Swapping side chains in an antibody against a ribonuclease P protein

The target was UniProt Q0ATU2, a small bacterial protein of the ribonuclease P protein family. The site in question spanned several strands and the helices and loops beside them, with many arginines and lysines set around a few aromatic and aliphatic side chains.

The target sequence was: MLDKKARIRTSREYRNVFEKGKRLSGRFLIIYYVENALDNNRFGFITNKKIGMAVIRNRIKRQLRAIVREYQGQVKNKHDIVLVARAGIGKSSFEGMEKDYIAIMKKAGLFARNANKID

The starting binder was an antibody Fv, a pair of heavy and light variable domains: VH: QVQLVQSGAEVKKPGASVKVSCKASGYTFTSYDINWVRQATGQGLEWMGWMNPYSGNTGYAQKFQGRVTMTRNTSISTAYMELSSLRSEDTAVYYCARDLAYYETSYFDYWGQGTTVTVSS VL: QSVLTQPPSVSAAPGQKVTISCSGSSSNIGDNYVSWYQQLPGTAPKLLIYDNDKRPSGIPDRFSGSKSGTSATLGITGLQTGDEADYYCGTWDSSLSAEYVFGGGTKLTVL

Predicted structure:
Amino acid sequence: MLDKKARIRTSREYRNVFEKGKRLSGRFLIIYYVENALDNNRFGFITNKKIGMAVIRNRIKRQLRAIVREYQGQVKNKHDIVLVARAGIGKSSFEGMEKDYIAIMKKAGLFARNANKID
Amino acid sequence: QVQLVQSGAEVKKPGASVKVSCKASGYTFTSYDINWVRQATGQGLEWMGWMNPYSGNTGYAQKFQGRVTMTRNTSISTAYMELSSLRSEDTAVYYCARDLAYYETSYFDYWGQGTTVTVSS
Amino acid sequence: QSVLTQPPSVSAAPGQKVTISCSGSSSNIGDNYVSWYQQLPGTAPKLLIYDNDKRPSGIPDRFSGSKSGTSATLGITGLQTGDEADYYCGTWDSSLSAEYVFGGGTKLTVL
């Protein structure tokens, strides 16, 4: 469940993550992440204009939100996390994006426990 | 120290192809897109396309679609731009540039020194 | 006719202030962040301003940027002879085929 309190809402909140957070790149995604002062995680989703038209960008955002919702219970708390879609992500499958997200989140040390249920 | 070092000048005849290289150092090559921009003598900058070095995916300016190919070799941190069916209007300096795509827009924070391509009969 | 319109040239005396305009449309400047690039004679372009108004490390604060509606402006105060260069605005265009577009360039002469 990715409800309203788990969303980065304002331009200032996004900018804080970009400017102060750590950056890691995968095949289709970049994540930026920084500790917050809350008791919960917040997630943001950015698609760059070079990915394509608004319809394609909105589809990618919906797919990424679904992936994050599936694994949100395994993410360490107190983080603001922004997912940025890389150029060419529109040619990836849902499963490809999902694998990339899991790999990046593990590399970042953001999964709290065994977040290895892929198949 | 981020650096992008390009291959040397080329002289070509109309109808030929040219392949310009761009070797990256001082950062993780696969983490940033590479863009190609050209500039004819006394003229402005013209964007040609982007290439994602992790996936190899590309997006080309419509003007160059069908004539340009952008590739990379990740083992040597090198990007390539190949332009075919050359004509005199393609005479220009060709630049590679690193793309920091971290917001809804991109900007080119580091540029190669440029490669002069001259197309003459 | 470039998608982004800049004056072809501007000039001012050392120590003075100059502004360089960049006019576009809702699909480019209106919807997207603007960057500015400086190209000194015989050199590659260099990033001067990003995200409309931010300076990369090493760019002095006498360079400033702003955006209003479909127009962007580069401001330079305390002009120095080393500021003689071509200046380009750039941004993404969100029209049918997403492409990066540059302005036509502005030659700054310091007299």
């Amino acid at each position: 469940m990715l409800d309203k309190k788990a969303r980065i809402r304002t331009s200032r909140e996004y900018r804080n993550v970009f400017e102060k957070g750590k950056r890691l790149s995968g095949r289709f995604l970049i994540i930026y992440y920084v500790e917050n002062a809350l008791d919960n995680n917040r997630f943001g989703f950015i698609t760059n204009k070079k990915i394509g038209m608004a319809v394609i960008r909105n589809r990618i955002k919906r797919q990424l939100r679904a992936i994050v919702r599936e694994y949100q219970g395994q993410v360490k708390n107190k983080h603001d996390i922004v997912l940025v879609a890389r150029a060419g992500i529109g040619k990836s499958s849902f499963e490809g994006m999902e694998k990339d997200y899991i790999a990046i989140m593990k590399k970042a040390g953001l999964f709290a426990r065994n977040a290895n249920k892929i198949d | 120290q981020v650096q992008l070092v390009q291959s040397g000048a080329e002289v070509k005849k109309p109808g030929a192809s040219v392949k310009v290289s761009c070797k990256a150092s001082g950062y993780t090559f696969t983490s940033y897109d590479i863009n190609w921009v050209r500039q004819a003598t006394g003229q402005g900058l013209e964007w040609m396309g982007w290439m994602n070095p992790y996936s190899g995916n590309t997006g080309y300016a419509q003007k160059f679609q069908g004539r340009v190919t952008m590739t990379r070799n990740t083992s040597i941190s090198t990007a390539y731009m190949e332009l075919s069916s050359l004509r005199s209007e393609d005479t220009a300096v060709y630049y590679c540039a690193r793309d920091l795509a971290y917001y809804e827009t991109s900007y080119f924070d580091y540029w190669g020194q440029g490669t002069t391509v001259t197309v003459s009969s | 006719q470039s998608v982004l319109t800049q004056p072809p040239s501007v000039s001012a005396a050392p120590g003075q202030k100059v502004t360089i305009s960049c006019s576009g449309s809702s699909s480019n400047i209106g919807d997207n962040y603007v960057s500015w690039y400086q190209q000194l004679p015989g050199t590659a372009p260099k990033l001067l301003i990003y995200d409309n108004d931010k300076r990369p490390s090493g760019i002095p604060d006498r360079f400033s940027g702003s955006k209003s509606g479909t127009s962007a402006t580069l401001g330079i105060t305390g002009l120095q002879t080393g500021d003689e260069a071509d200046y380009y605005c750039g941004t993404w265009d969100s029209s049918l085929s997403a492409e990066y577009v540059f302005g036509g360039g502005t030659k700054l002469t310091v007299l």

Residues are numbered sequentially along each chain, not by an antibody scheme. Every structure and change in binding described here was predicted, and none was measured. A script chose the swaps and made each mutant from the incumbent, the best design up to that point. The first incumbent was the starting antibody, which could not be placed on the target with confidence.

The first mutant, heavy A101F in CDR-H3, was predicted to be neutral. It replaced a methyl group with a large aromatic side chain, which could in principle cover more surface. The antibody still had no reliable pose, so there were no contacts to compare, and the swap was dropped.

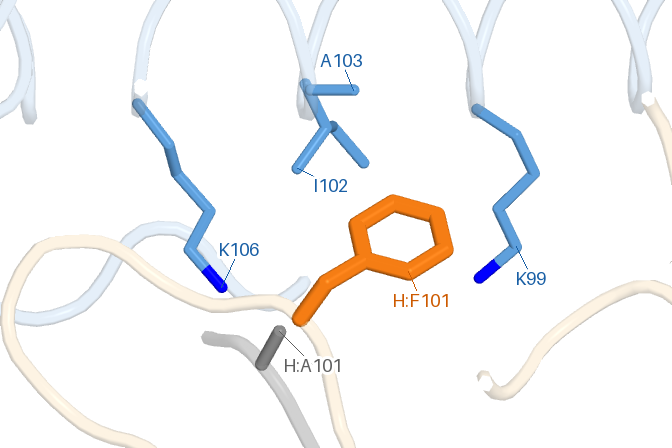
Heavy A101F near target K99, I102, A103 and K106, with the old binder overlaid on the new pose, the old side chain in gray, the new one in orange and target residues in blue. Only one of the repeated predictions is pictured each time, with dashes for its possible hydrogen bonds; a bond that most other predictions lack is treated as absent in the text.

Heavy A101E left predicted binding just as poor. A negative charge might seem a natural match for so basic a protein, but a glutamate here produced no settled interface and was not kept.

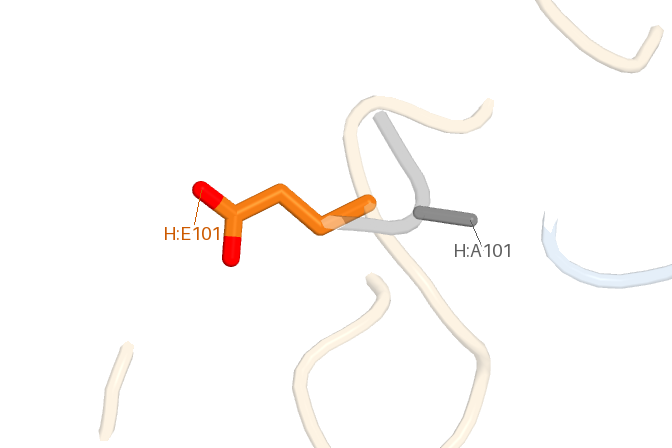
Heavy A101E, with the old binder overlaid on the new pose and no target residue near enough to draw.

Heavy A101N was also predicted to be neutral. Asparagine can both donate and accept hydrogen bonds, yet the pose stayed uncertain and the incumbent stood. Neither bulk, charge nor an amide at this position had been enough to anchor the antibody.

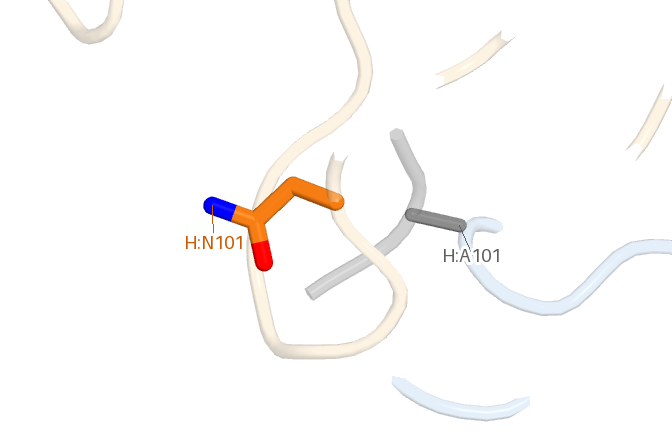
Heavy A101N, with the old binder overlaid on the new pose and no target residue within drawing range.

Heavy A101S/E104Q brought no change in predicted affinity. The pair added a small hydroxyl to CDR-H3 and removed a negative charge farther along the loop. No dependable binding mode emerged, and neither swap was retained.

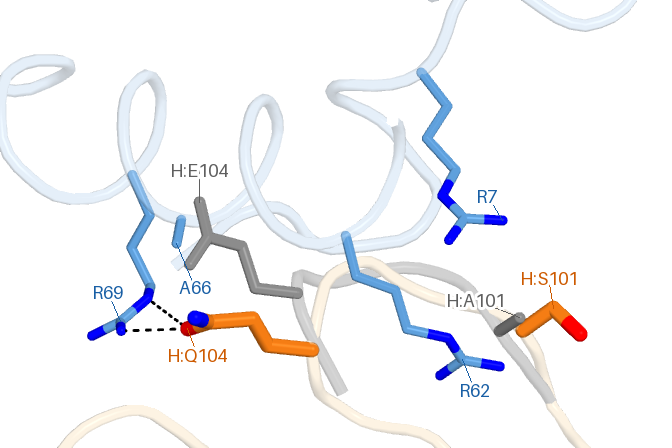
Heavy A101S/E104Q near target R7, R62, A66 and R69, with the old binder overlaid on the new pose.

For heavy A101S/S106A, the prediction was again neutral. In effect it moved a hydroxyl from one part of CDR-H3 to another. Placement remained unresolved, and the starting antibody stayed the incumbent.

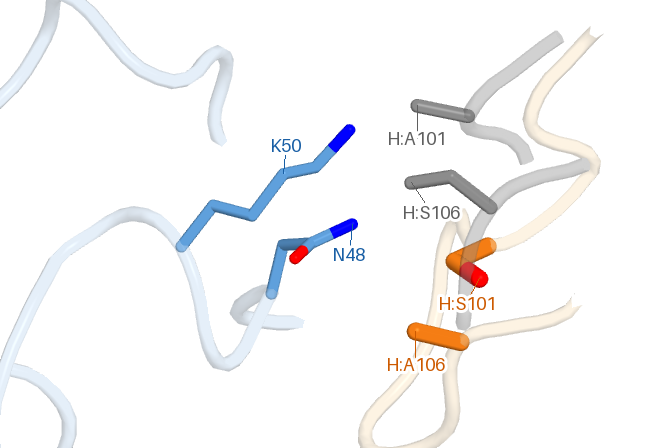
Heavy A101S/S106A with target N48 and K50.

Heavy D99E was predicted to be strongly beneficial. Where there had been no trustworthy interface, the antibody now took a defined pose, with this CDR-H3 glutamate lying against target K50 and forming a salt bridge to it. Glutamate has the charge of aspartate and is one methylene longer, so in this version of the loop the added reach may have helped it meet the lysine. The mutant became the incumbent.

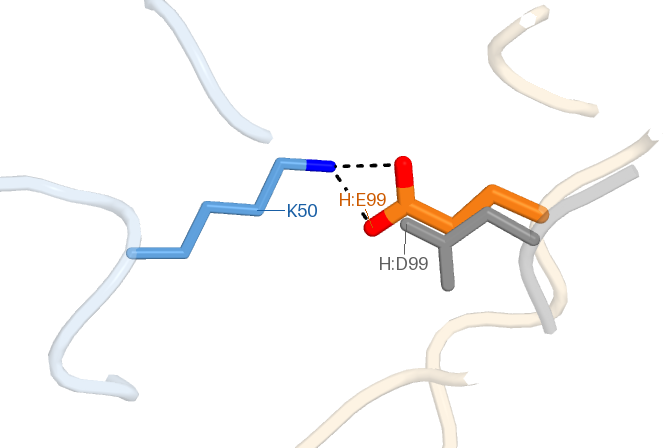
Heavy D99E with target K50.

With heavy E99D/A101S and light A98D, predicted affinity fell sharply. In the incumbent, heavy E99 and light A98 of CDR-L3 both rested against target K50, while heavy A101 made a backbone hydrogen bond to target Y32. The mutant lost its defined pose and was discarded. Shortening one acid while adding another beside the same lysine may have disturbed the fit, though no single swap could be blamed.

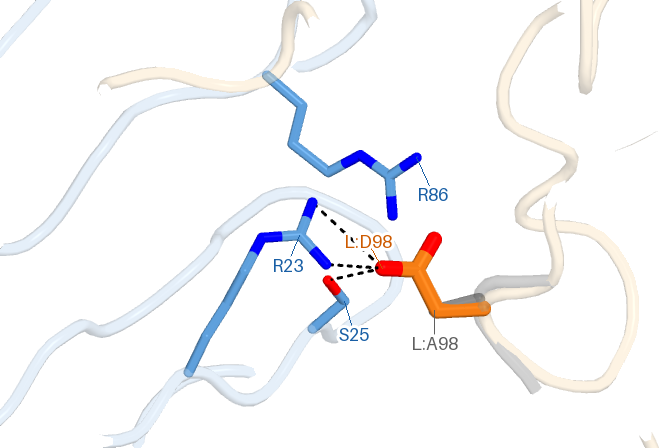
Light A98D near target R23, S25 and R86, with the old binder overlaid on the new pose.

Heavy E99D/A101S/T105Y was predicted to be strongly deleterious. Heavy T105 had only grazed target N48, and it became a bulky ring just as the acid paired with target K50 was shortened. With no credible pose left, contacts could not show which change mattered, and the incumbent held.

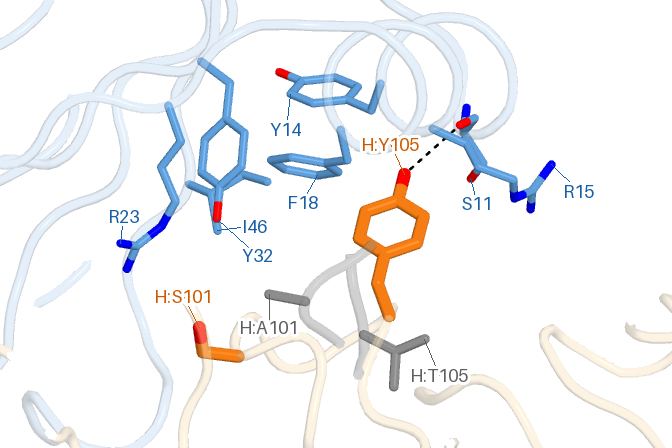
Heavy A101S/T105Y near target Y14, R15, F18, R23, Y32 and I46, with the old binder overlaid on the new pose.

Heavy A101S on its own was predicted to be probably deleterious. Serine kept the backbone hydrogen bond to target Y32 that alanine had made, as one would expect of a bond that needs no particular side chain. The contacts did not explain the likely drop, and the incumbent kept its alanine.

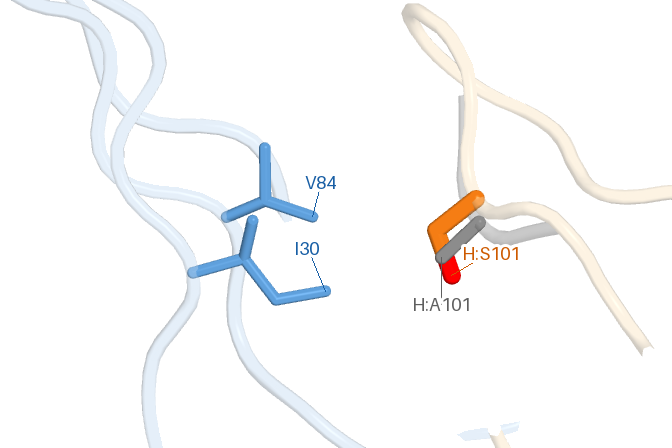
Heavy A101S with target I30 and V84.

Heavy E99D/L100T/A101S sent predicted affinity steeply down. Heavy L100 had brushed target R23 and Y32, and threonine offered a smaller, more polar side chain there. That change, alongside a shorter acid facing target K50, may have left the loop with too little support. The pose became uncertain and the mutant was set aside.

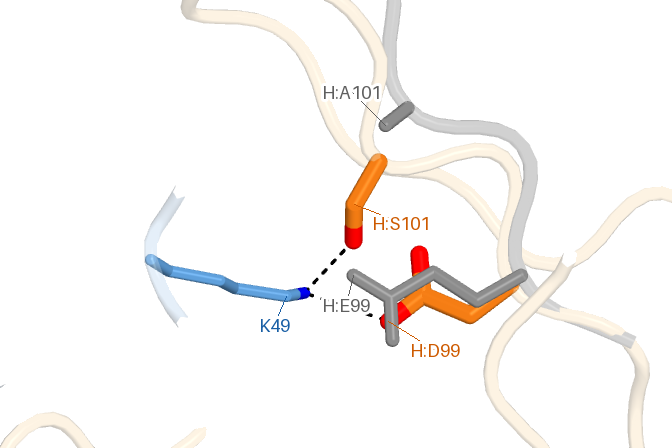
Heavy E99D/A101S near target K49, with the old binder overlaid on the new pose.

Heavy S31G/N57Y/E104Q was predicted to be beneficial. In CDR-H2, heavy N57 had hardly reached target G88 and K91, whereas tyrosine packed against both. A broad ring plausibly suited the exposed backbone of a glycine and the hydrocarbon stem of a lysine. In CDR-H1, heavy G31 kept the backbone hydrogen bond to target R23 but lost the one to S25. Heavy Q104 only skimmed target I46 and N48, where glutamate had sat firmly against I46.

Elsewhere, heavy N52 gained a hydrogen bond to the backbone of target A87, and heavy Y102 gained both packing and a hydrogen bond with target E19. The benefit could not be assigned to one swap, and all three joined heavy E99 in the new incumbent.

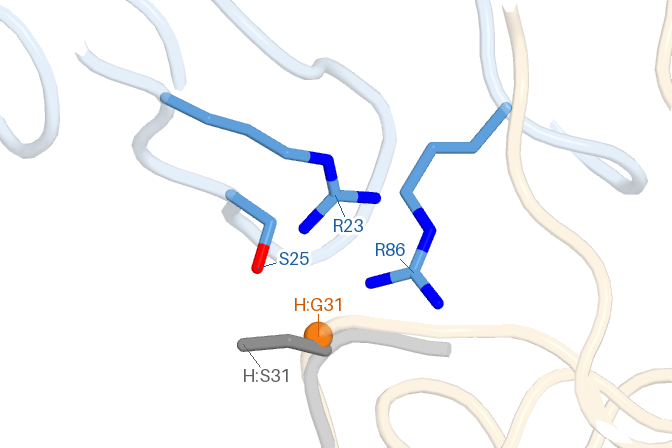
Heavy S31G with target R23, S25 and R86.

Heavy Y32Q/W50F/E99D/Q104W with light S94E caused a large fall in predicted affinity. Heavy Y32 had leaned on target R23, heavy W50 on target K50 and A87, and light S94 on target K49. The mutant removed one of those rings, shrank the other and made the serine an acid. It also shortened heavy E99 and put a tryptophan near target I46. Lost packing was a plausible cause, but there was no reliable pose to check, and the incumbent stayed.

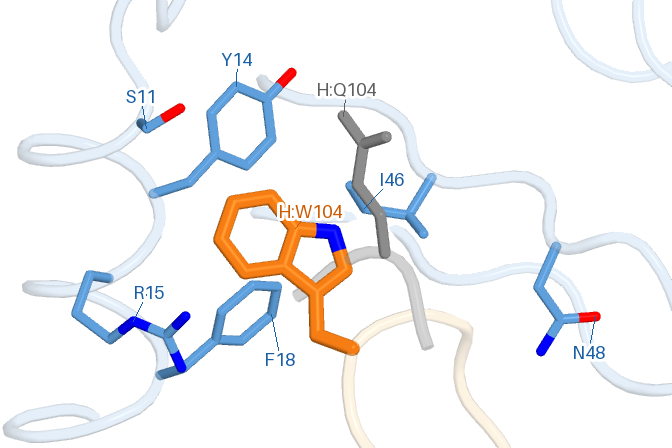
Heavy Q104W with target S11, Y14, R15, F18, I46 and N48.

Heavy Y32E/D33Q/Y103F was predicted to be highly deleterious. Heavy D33 in CDR-H1 had formed salt bridges with target K50 and R86, which neutral glutamine cannot do. Heavy Y32 gave up the ring that lay against target R23, and heavy Y103, nestled among target S11, Y14, R15 and I46, lost its hydroxyl. Any of these might have cost the antibody its defined pose, and none was carried forward.

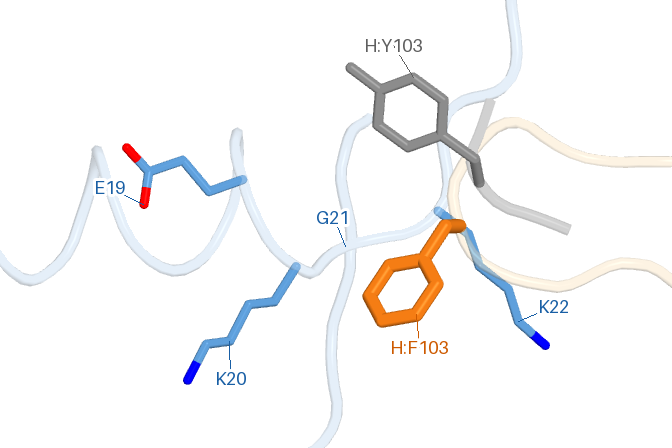
Heavy Y103F near target E19, K20, G21 and K22, with the old binder overlaid on the new pose.

With heavy E99D/L100Y/A101S/Q104E and light D31T, predicted affinity rose. Heavy D99 kept the salt bridge to target K50, although neither it nor heavy W50 now packed against that lysine, and heavy S106 gained a hydrogen bond to it. In CDR-L1, light T31 kept the backbone hydrogen bond to target K49 and exchanged the aspartate's packing and salt bridge for another hydrogen bond. Heavy Y100 and E104 made the same glancing contacts as their predecessors, and heavy S101 kept the backbone bond to target Y32.

Heavy E99D/A101S had been part of several steep predicted losses, so its effect seemed to depend on the accompanying swaps. Perhaps the larger residue at heavy 100 helped position the loop so that aspartate sufficed, but no mutant isolated this. The whole set passed into the new incumbent.

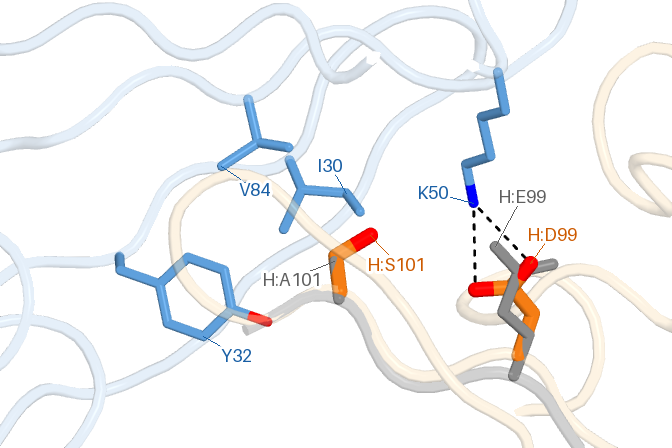
Heavy E99D/A101S with target I30, Y32, K50 and V84.

Heavy S106G with light T31D was predicted to be strongly deleterious. Glycine had no hydroxyl to offer target K50 and made no lasting contact, while light D31 merely brushed target K49 in place of threonine's hydrogen bonds. Heavy Y102 also lost its hold on target R15 and E19. Since light D31 had engaged K49 well in earlier incumbents, a loosening of CDR-H3 by glycine was a reasonable guess, though the swaps were not separated. Both were rejected.

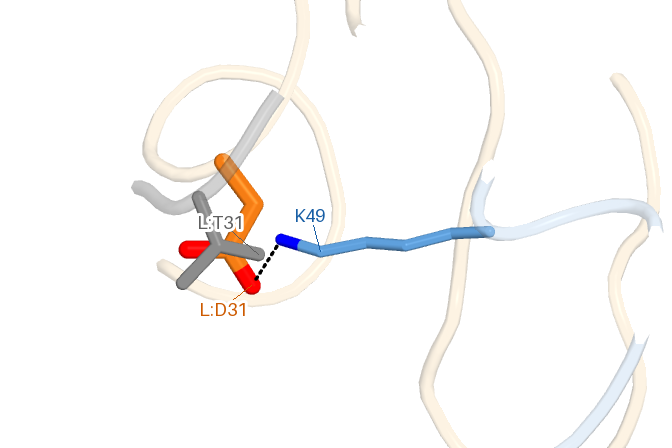
Light T31D with target K49.

The best design overall therefore carried heavy S31G/N57Y/L100Y/A101S and light D31T, with heavy D99 and E104 back as they had begun. It had a confidently modelled interface and was predicted to bind far better than the starting antibody.

Its sequence was: VH: QVQLVQSGAEVKKPGASVKVSCKASGYTFTGYDINWVRQATGQGLEWMGWMNPYSGYTGYAQKFQGRVTMTRNTSISTAYMELSSLRSEDTAVYYCARDYSYYETSYFDYWGQGTTVTVSS VL: QSVLTQPPSVSAAPGQKVTISCSGSSSNIGTNYVSWYQQLPGTAPKLLIYDNDKRPSGIPDRFSGSKSGTSATLGITGLQTGDEADYYCGTWDSSLSAEYVFGGGTKLTVL

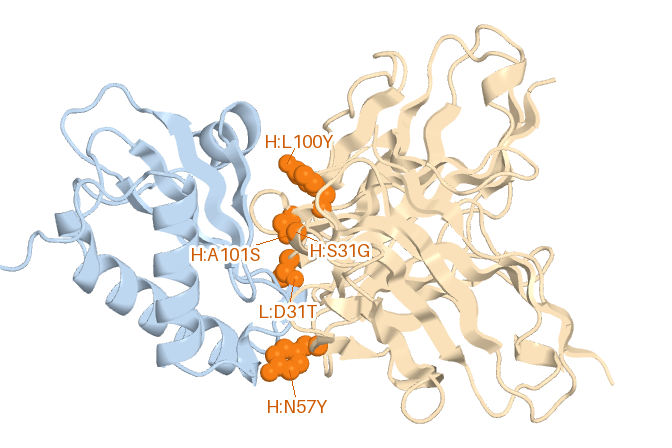
The whole final complex, with the target in pale blue, the binder in pale orange and the side chains that differ from the start as orange spheres.

The predictions favored a binder that surrounded the target's neighboring lysines. Target K50 took an acid at heavy 99, a small hydroxyl at heavy 106 and packing from light W92 and A98, with the preferred length of the acid depending on the surrounding sequence. Target K49 took hydrogen bonds from light T31 and packing from light N32 and S94. Further acids, heavy D33 and light D51, paired with target R86 and R15 respectively.

Aromatic side chains carried much of the remaining modelled interface. Heavy Y102 and Y103 covered the target helix around R15, heavy Y32 lay against target R23, and heavy W50, Y54 and Y57 met the target loops around R27 and G88. The predictions disfavored combinations that trimmed the rings at heavy 32 and 50, neutralized heavy D33, put glycine at heavy 106 or added acids at light 94 or 98, and no lone swap tried at heavy 101 helped. Basic as this target was, they favored well-placed acids supported by rings and hydrogen bonds over simply adding negative charge.